# Tuning a nanobody against a VapC toxin

The target is a bacterial VapC family toxin from a type II toxin-antitoxin system.

Target sequence: MTTFVIDAKVAISLATNAVPIPPDHSLTAPTLLRSQVLTLVYASVRRGEMDERTGRKVLDDIRGLQVRLLGDRSLQDRAWRIAVKLNLPDTYQAEYIALTQLQADALATADKKLADAAGAFVQVVTPAEILRSSL

Starting nanobody, numbered sequentially along the chain: EVQLVESGGGLVQAGGSLRLSCAASGRTSSIYIMGWFRQAPGKERTFVARIFWKNGNTYYADSVKGRFTISRDNAKNTVYLQMNSLKPEDTAIYYCAARARGSDAVLFDYWGQGTQVTVSS

Here is the predicted structure of the unmutated complex.
């Protein structure tokens, strides 16, 4: 079993492309993911990149990915300490790094800023790695 | 508890090469990541490279990509930093660092004493 932390853009991409995830891969994210996905999909609808029906379908399809969400005190404490240590302006990236350290094998992201912040401390892979068989 | 000992530093001309070694001892079975940091005179310690112990995945700071190579020898509990095409700005104390699985530390738990690398023009 290989566990990946995913960010909001990866969640949207997986849901939009409807590509099967290997059964020996599992997905996790901070509870923050829900708010970030919501605002990104809303913004995309507002810009006319998708209509509202499509946006709401994407939100529903993300729920079908069965992403395990974590937002407990242990995650929050570690995210705070990472944000302090890296001198970050907020804890958003730190939550993803912290969850990868606590619960996952890798952080799957295409976001260069998140990858650069995380890469010294956790394994970072491209979203394509989620879809590749471990065998 | 893990102890880290660096070696291989020295004086080298620009364009030259050096190979640093870091041997780990003690409770090494819990080592998850090993890596290198450096501190130039009057500057903060900065990340250079790290390697995951089990799968060998590497990551490099942009300033050293293509010039430096991190590697490991799991049997010897040793990590190496091959430094090629050295520049005067690579002059620093180089520190080995390690992170143990399940560690309370948010970054790296264990640090070596450092080895000086000086690149003359």

Every structure and binding effect described here is predicted by computation, not measured.

## Variant 1

The nanobody receives S29->F in CDR1, F52->M in CDR2 and D109->E in CDR3. Of the old residues, only F52 has steady contact, resting against target V122 and Q123.

This variant is superior by the score and becomes the running best. M52 only grazes target Q123, while F29 and E109 stay off the target. Nanobody I33 now packs against target F121. Replacing a rigid ring with flexible methionine may let it settle there, though no single change can take the credit.

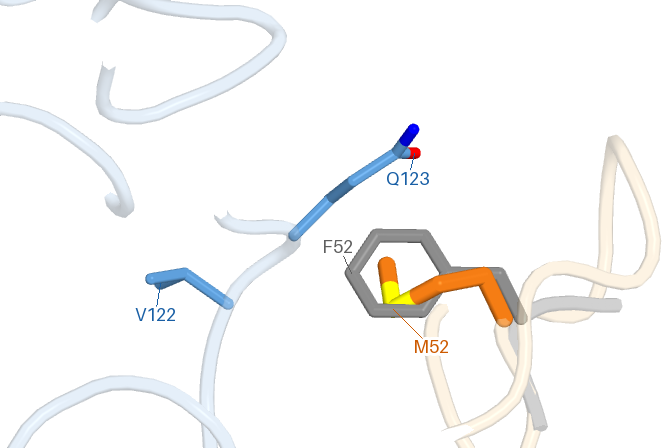
F52->M beside target V122 and Q123, with the old side chain in gray, the new one in orange and target residues in blue. In every panel, a dashed line is a polar contact in that particular model; the text counts only contacts that most of the models share.

## Variant 2

Next come Y32->N and I33->A in CDR1, with M52->F. Y32 brushes target F121 and V122, I33 lies against F121, and M52 skims Q123.

By the score, the result is far inferior, and no reliable pose emerges. The starting design docks with F52, which points suspicion toward CDR1. Alanine is probably too short to cover the target's F121 ring as isoleucine does.

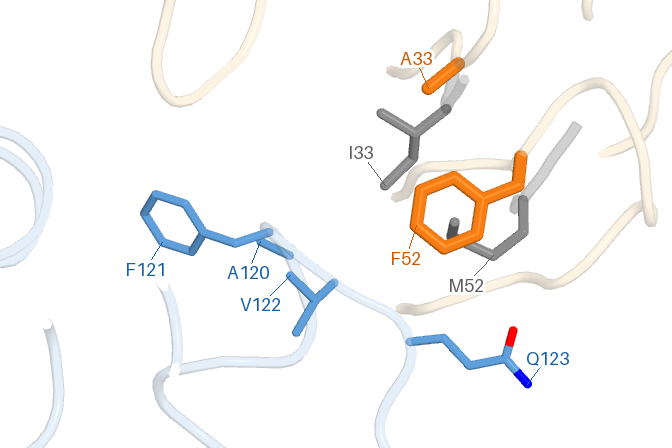
M52->F and I33->A with target A120, F121, V122 and Q123.

## Variant 3

Y59->F changes CDR2, while A105->S and L107->G change CDR3. Y59 sits on target G119 and A120, A105 makes a backbone hydrogen bond to target R78, and L107 leans on target K85 and F121.

The score rates this combination superior, so all three changes carry forward. F59 lies against target D116 and G119, S105 keeps the backbone bond, and G107 only brushes leucine's former partners. The contacts do not explain the gain, although glycine might let the loop bend more comfortably.

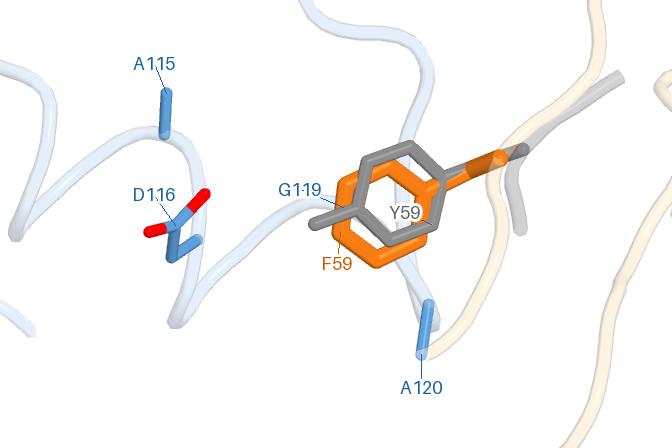
Y59->F near target A115, D116, G119 and A120.

## Variant 4

This variant combines R50->L and N55->T in CDR2 with S105->Q. R50 hydrogen-bonds to the backbone of target G119 and V122 and packs against A120. N55 bonds to target Q123, and S105 uses its backbone to bond to target R78.

It is far inferior by the score, with no dependable placement on the target. Losing R50 is a plausible cause: arginine can donate hydrogen bonds to exposed backbone carbonyls, and leucine cannot.

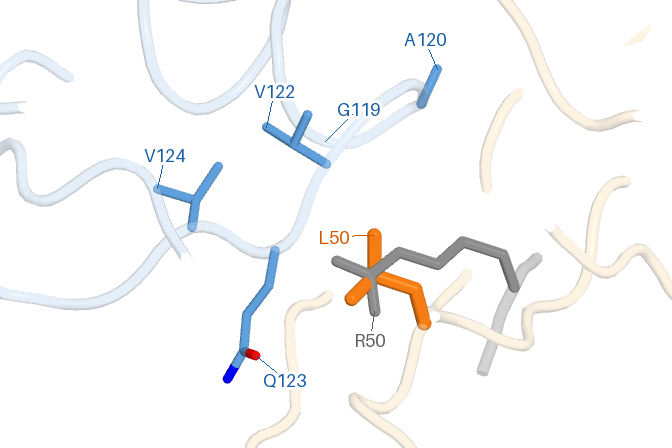
R50->L with target G119, A120 and V122 through V124.

## Variant 5

The changes are N57->D in CDR2 and S103->Y in CDR3. N57 rests against target Q123, and S103 has a backbone hydrogen bond to target R78.

The pair proves inferior by the score. D57 still meets Q123, but Y103 makes no lasting contact. The bulky ring may pull this stretch of loop away from R78, and the new charge at 57 could also cost something.

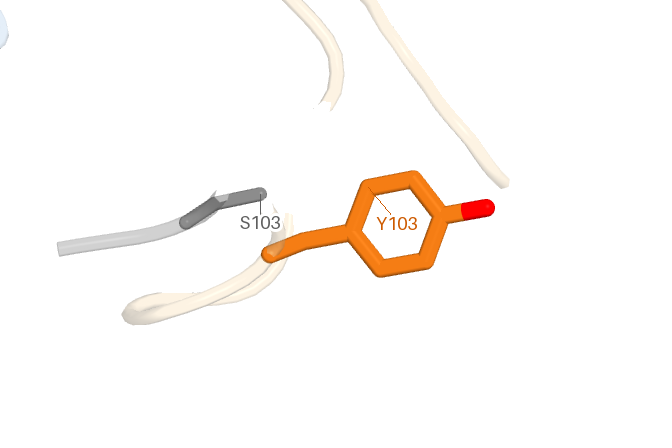
S103->Y, with no target residue close enough to be drawn.

## Variant 6

I33->L comes with S103->Q and S105->K. I33 packs against target F121, and both serines bond to target R78 through the backbone.

Here the score is far inferior to that of the running best. Both backbone bonds survive, but L33 merely grazes target A120 and F121. Leucine's different branching may fit less well, and K105 brings a positive charge toward a helix already carrying target R78, R81 and K85.

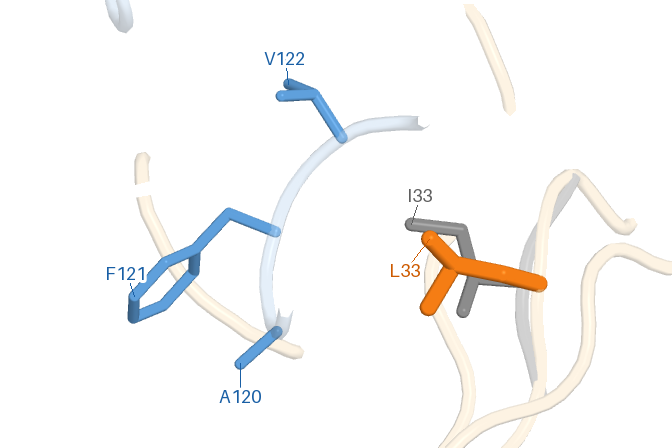
I33->L beside target A120, F121 and V122.

## Variant 7

Now the changes are N57->Y, S103->D and V106->Y. N57 touches target Q123, and S103 bonds to target R78. V106 nestles among target R78, R81, I82 and K85, with a backbone hydrogen bond to target Q101.

The variant comes out far inferior by the score and lacks a trustworthy pose. A site that holds valine so closely probably has no room for tyrosine, though the other changes may contribute.

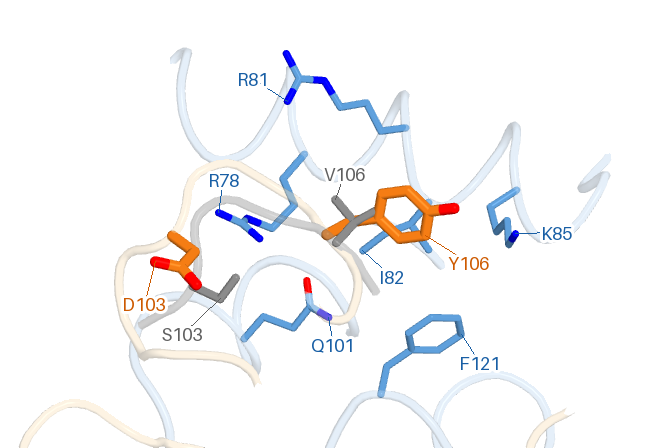
V106->Y and S103->D with target R78, R81, I82, K85, Q101 and F121.

## Variant 8

Y32->E and N57->S join R99->L in CDR3. Y32 brushes target D105, N57 rests on target Q123, and R99 sits near the like charge of target R78.

By the score, this set is far inferior. E32 has no steady contact, and S57 and L99 only skim target Q123 and F121, respectively, although M52 gains packing against target V122. Any relief from removing R99's charge may be outweighed by thinner packing, or by placing glutamate near the acidic target D105.

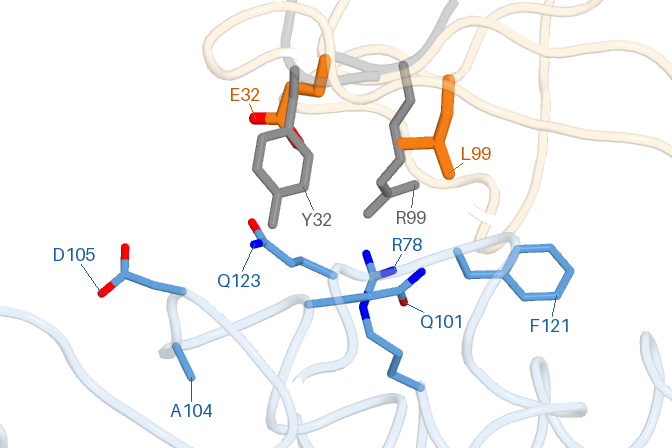
R99->L and Y32->E with target R78, Q101, D105, F121 and Q123.

## Variant 9

I33->F, R50->Y and M52->Y all introduce aromatic rings. I33 covers target F121, R50 bonds to the backbone of target G119 and V122, and M52 grazes target Q123.

The outcome is far inferior by the score, and the complex cannot be modelled with confidence. These neighboring rings may crowd one another, and tyrosine is unlikely to reproduce arginine's backbone bonds.

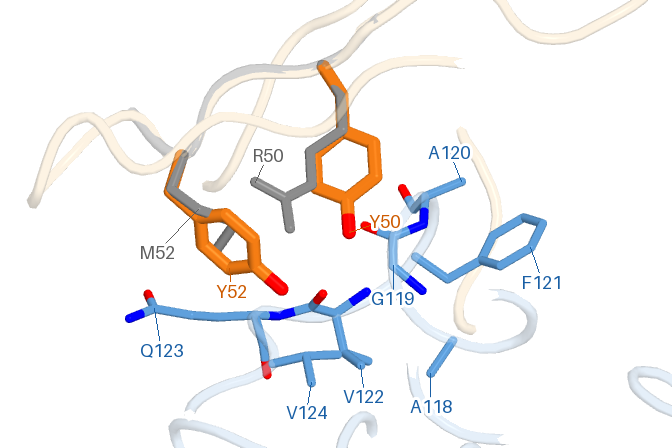
R50->Y and M52->Y laid onto the earlier pose, near target A118 through V124.

## Variant 10

F59->Y restores the starting residue, and R99->F accompanies it. F59 lies on target D116 and G119, while R99 is close to the positively charged target R78.

This pair is superior by the score and becomes the running best. Y59 returns to target G119 and A120, F99 packs against target Q101, and nanobody R101 gains a hydrogen bond to that same glutamine's backbone. Trading repulsion for packing is a likely benefit. Leucine also removed the charge in variant 8, so the ring may matter, though the accompanying changes differ.

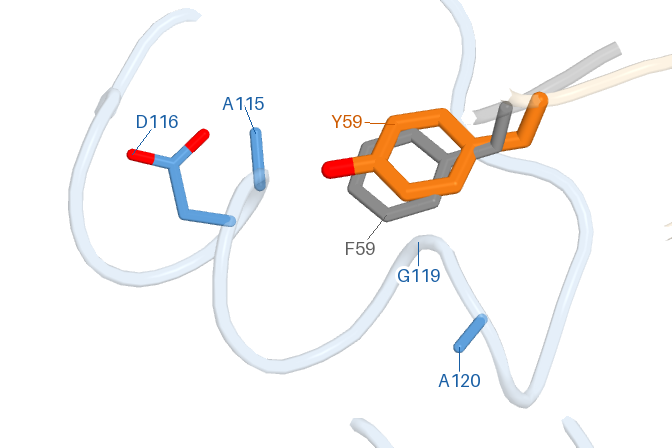
F59->Y near target A115, D116, G119 and A120.

## Variant 11

G107->Y and F108->M alter adjacent CDR3 positions. G107 lightly touches target K85 and F121, and F108 packs against F121.

The score marks this variant as inferior, and its pose shifts. Y107 meets target R78 and Q101, while M108 has no steady partner. Nanobody E109 gains a salt bridge to target R78, and nanobody R101 bonds to the backbone of target T100 and A104.

These gains apparently do not repay the losses. The nanobody's F99 leaves target Q101, and its D104 and S105 lose their backbone bonds to target R81 and R78.

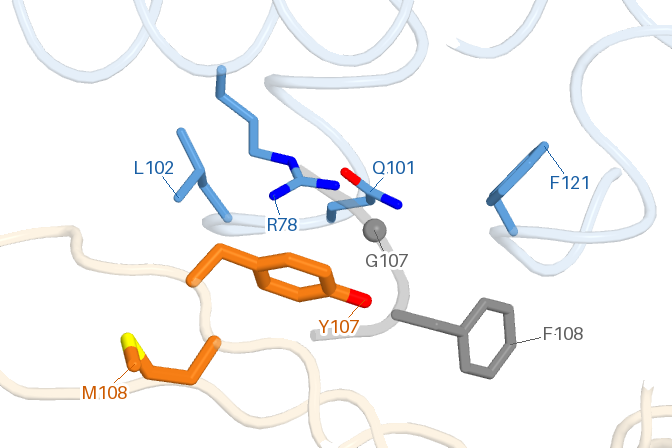
G107->Y and F108->M, with the old binder laid onto the new pose near target R78, Q101, L102 and F121.

## Variant 12

N57->S, Y59->V and V106->S each shrink a side chain. N57 touches target Q123, Y59 covers target G119 and A120, and V106 fills the space among target R78, R81, I82 and K85.

No convincing pose is found, and the variant is far inferior by the score. Small, polar serine probably cannot replace valine's hydrophobic packing, and valine at 59 offers much less surface than a ring.

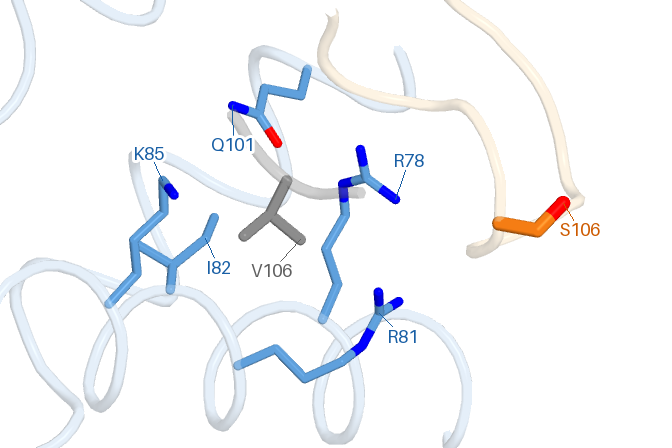
V106->S laid onto the earlier pose, among target R78, R81, I82, K85 and Q101.

## Variant 13

Y32->N is paired with S103->Q. In the running best, Y32 brushes target Q101, F121 and V122, while S103 has no steady contact.

Together they are inferior by the score. N32 loses touch with the target, and Q103 only grazes target R78 and R81. M52 gains packing on target V122, but nanobody R101 loses its bond to target Q101. Y32 may help position CDR3 despite its light contacts.

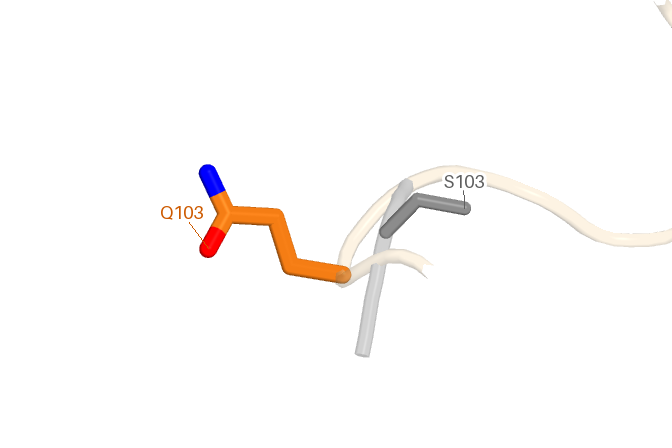
S103->Q, with no target residue near enough to appear.

## Variant 14

R50->W and Y59->T both fall in CDR2. R50 bonds to the backbone of target G119 and V122, and both old residues pack against target A120.

The score is far inferior, and the nanobody has no reliable placement. Tryptophan is bulky and a poor substitute for arginine's hydrogen-bonding tip, while threonine probably leaves the flat patch at target G119 and A120 uncovered.

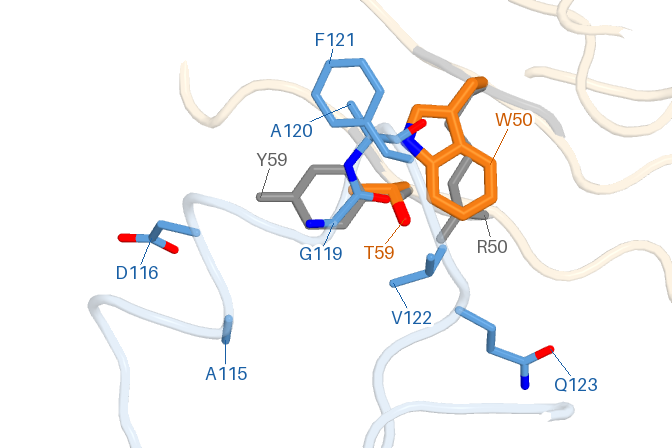
R50->W and Y59->T laid onto the earlier pose, near target A115, D116 and G119 through Q123.

## Variant 15

M52->F and S105->A restore starting residues, alongside N57->S. M52 skims target V122 and Q123, N57 rests against Q123, and S105 has its backbone bond to target R78.

This variant ranks far inferior by the score. F52 packs against V122 and Q123, S57 bonds to Q123, and A105 keeps the backbone bond. Nanobody D62 gains a salt bridge to target K112, and F108 a backbone bond to target K85. However, N55 loses its bond to target Q123, and Y59 slips off target A120. Those losses may matter, but the contacts do not account for so large a drop.

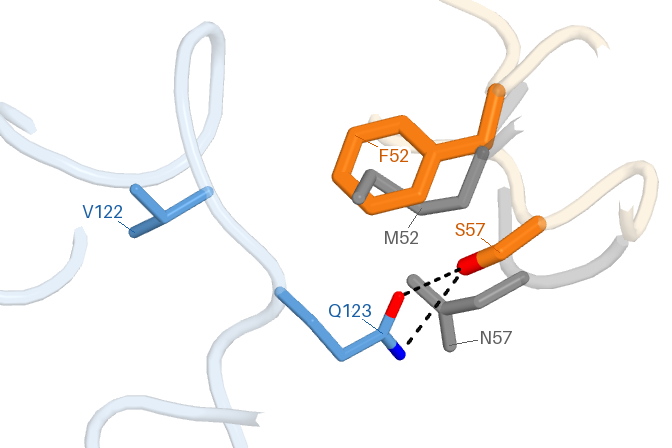
M52->F and N57->S beside target V122 and Q123.

## Variant 16

Y32->N and S103->Q return, this time with Y59->F. Y32 lightly touches target Q101, F121 and V122, S103 has no steady partner, and Y59 covers target G119 and A120.

The score is about level, and the running best stays. N32 is out of contact, F59 rests on target G119, and Q103 makes a backbone bond to target R78. As in variant 13, M52 gains target V122 and nanobody R101 loses its bond. Nanobody D62 pairs with target K112 but also approaches the like charge of target D116.

Only Y59->F separates this variant from variant 13, so phenylalanine helps in this setting. That suggests variant 10 owes its gain more to F99 than to the restored tyrosine.

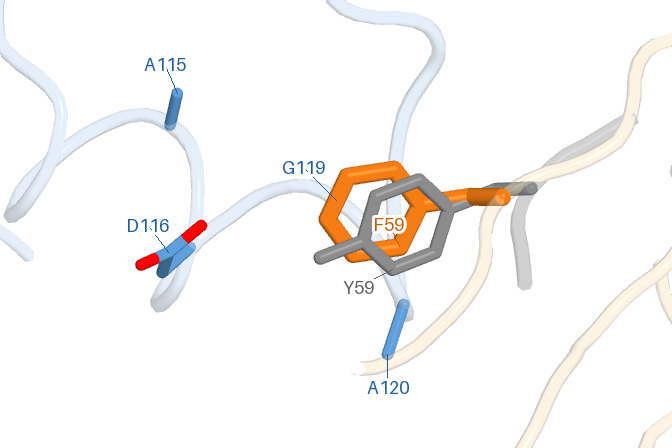
Y59->F with target A115, D116, G119 and A120.

## Variant 17

I33->F and N57->D are combined with D104->S in CDR3. I33 packs against target F121, N57 touches target Q123, and D104 has a backbone hydrogen bond to target R81.

By the score, the variant is far inferior. F33 reaches target F121 and V122, and D57 and S104 keep the old contacts, but nanobody F108 loses its hold on F121. The larger residue at 33 may displace it. Serine also removes a negative charge that probably suits the target's basic helix.

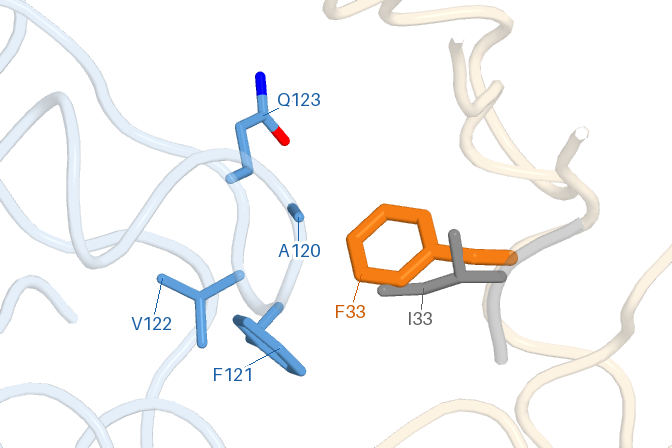
I33->F beside target A120, F121, V122 and Q123.

## What this target wants

The overall best is variant 10, which is far superior to the start by the score and has a confidently predicted interface. It carries S29->F, F52->M, R99->F, A105->S, L107->G and D109->E.

Final sequence: EVQLVESGGGLVQAGGSLRLSCAASGRTFSIYIMGWFRQAPGKERTFVARIMWKNGNTYYADSVKGRFTISRDNAKNTVYLQMNSLKPEDTAIYYCAAFARGSDSVGFEYWGQGTQVTVSS

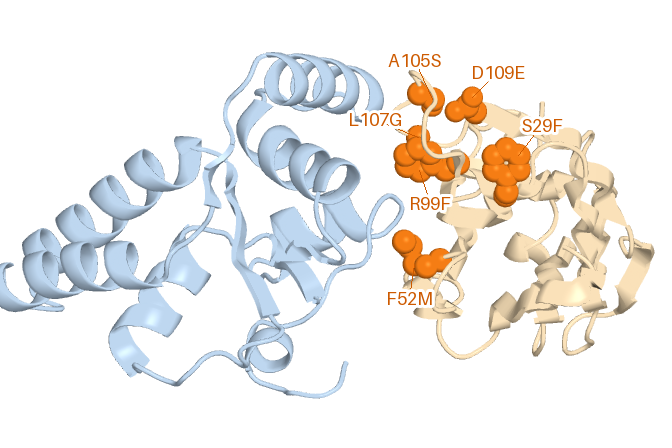
The whole final complex, with the target in pale blue, the nanobody in pale orange and side chains that differ from the start as orange spheres.

Along the target's G119 to Q123 stretch, the predictions favor arginine at nanobody position 50 to bond with the backbone, and a ring, tyrosine or phenylalanine, at 59. Framework F47 packs against target A120, I33 and F108 share target F121, and asparagines at 55 and 57 meet target Q123. The higher-scoring designs have methionine at 52.

Against the target's R78 to K85 helix, they favor a compact hydrophobic valine at nanobody position 106, with small residues at 105 and 107. D104 and S105 hold this helix through backbone bonds, while nanobody F99 and R101 engage target Q101.

The predictions argue against replacing the nanobody's R50, resizing V106, reshaping I33, removing the ring at 59, or putting positive charge at 99 or 105 near target R78. These changes were tested in combinations, so the blame on each is an inference. New contacts, even salt bridges, do not improve the score here when established ones are lost along the way.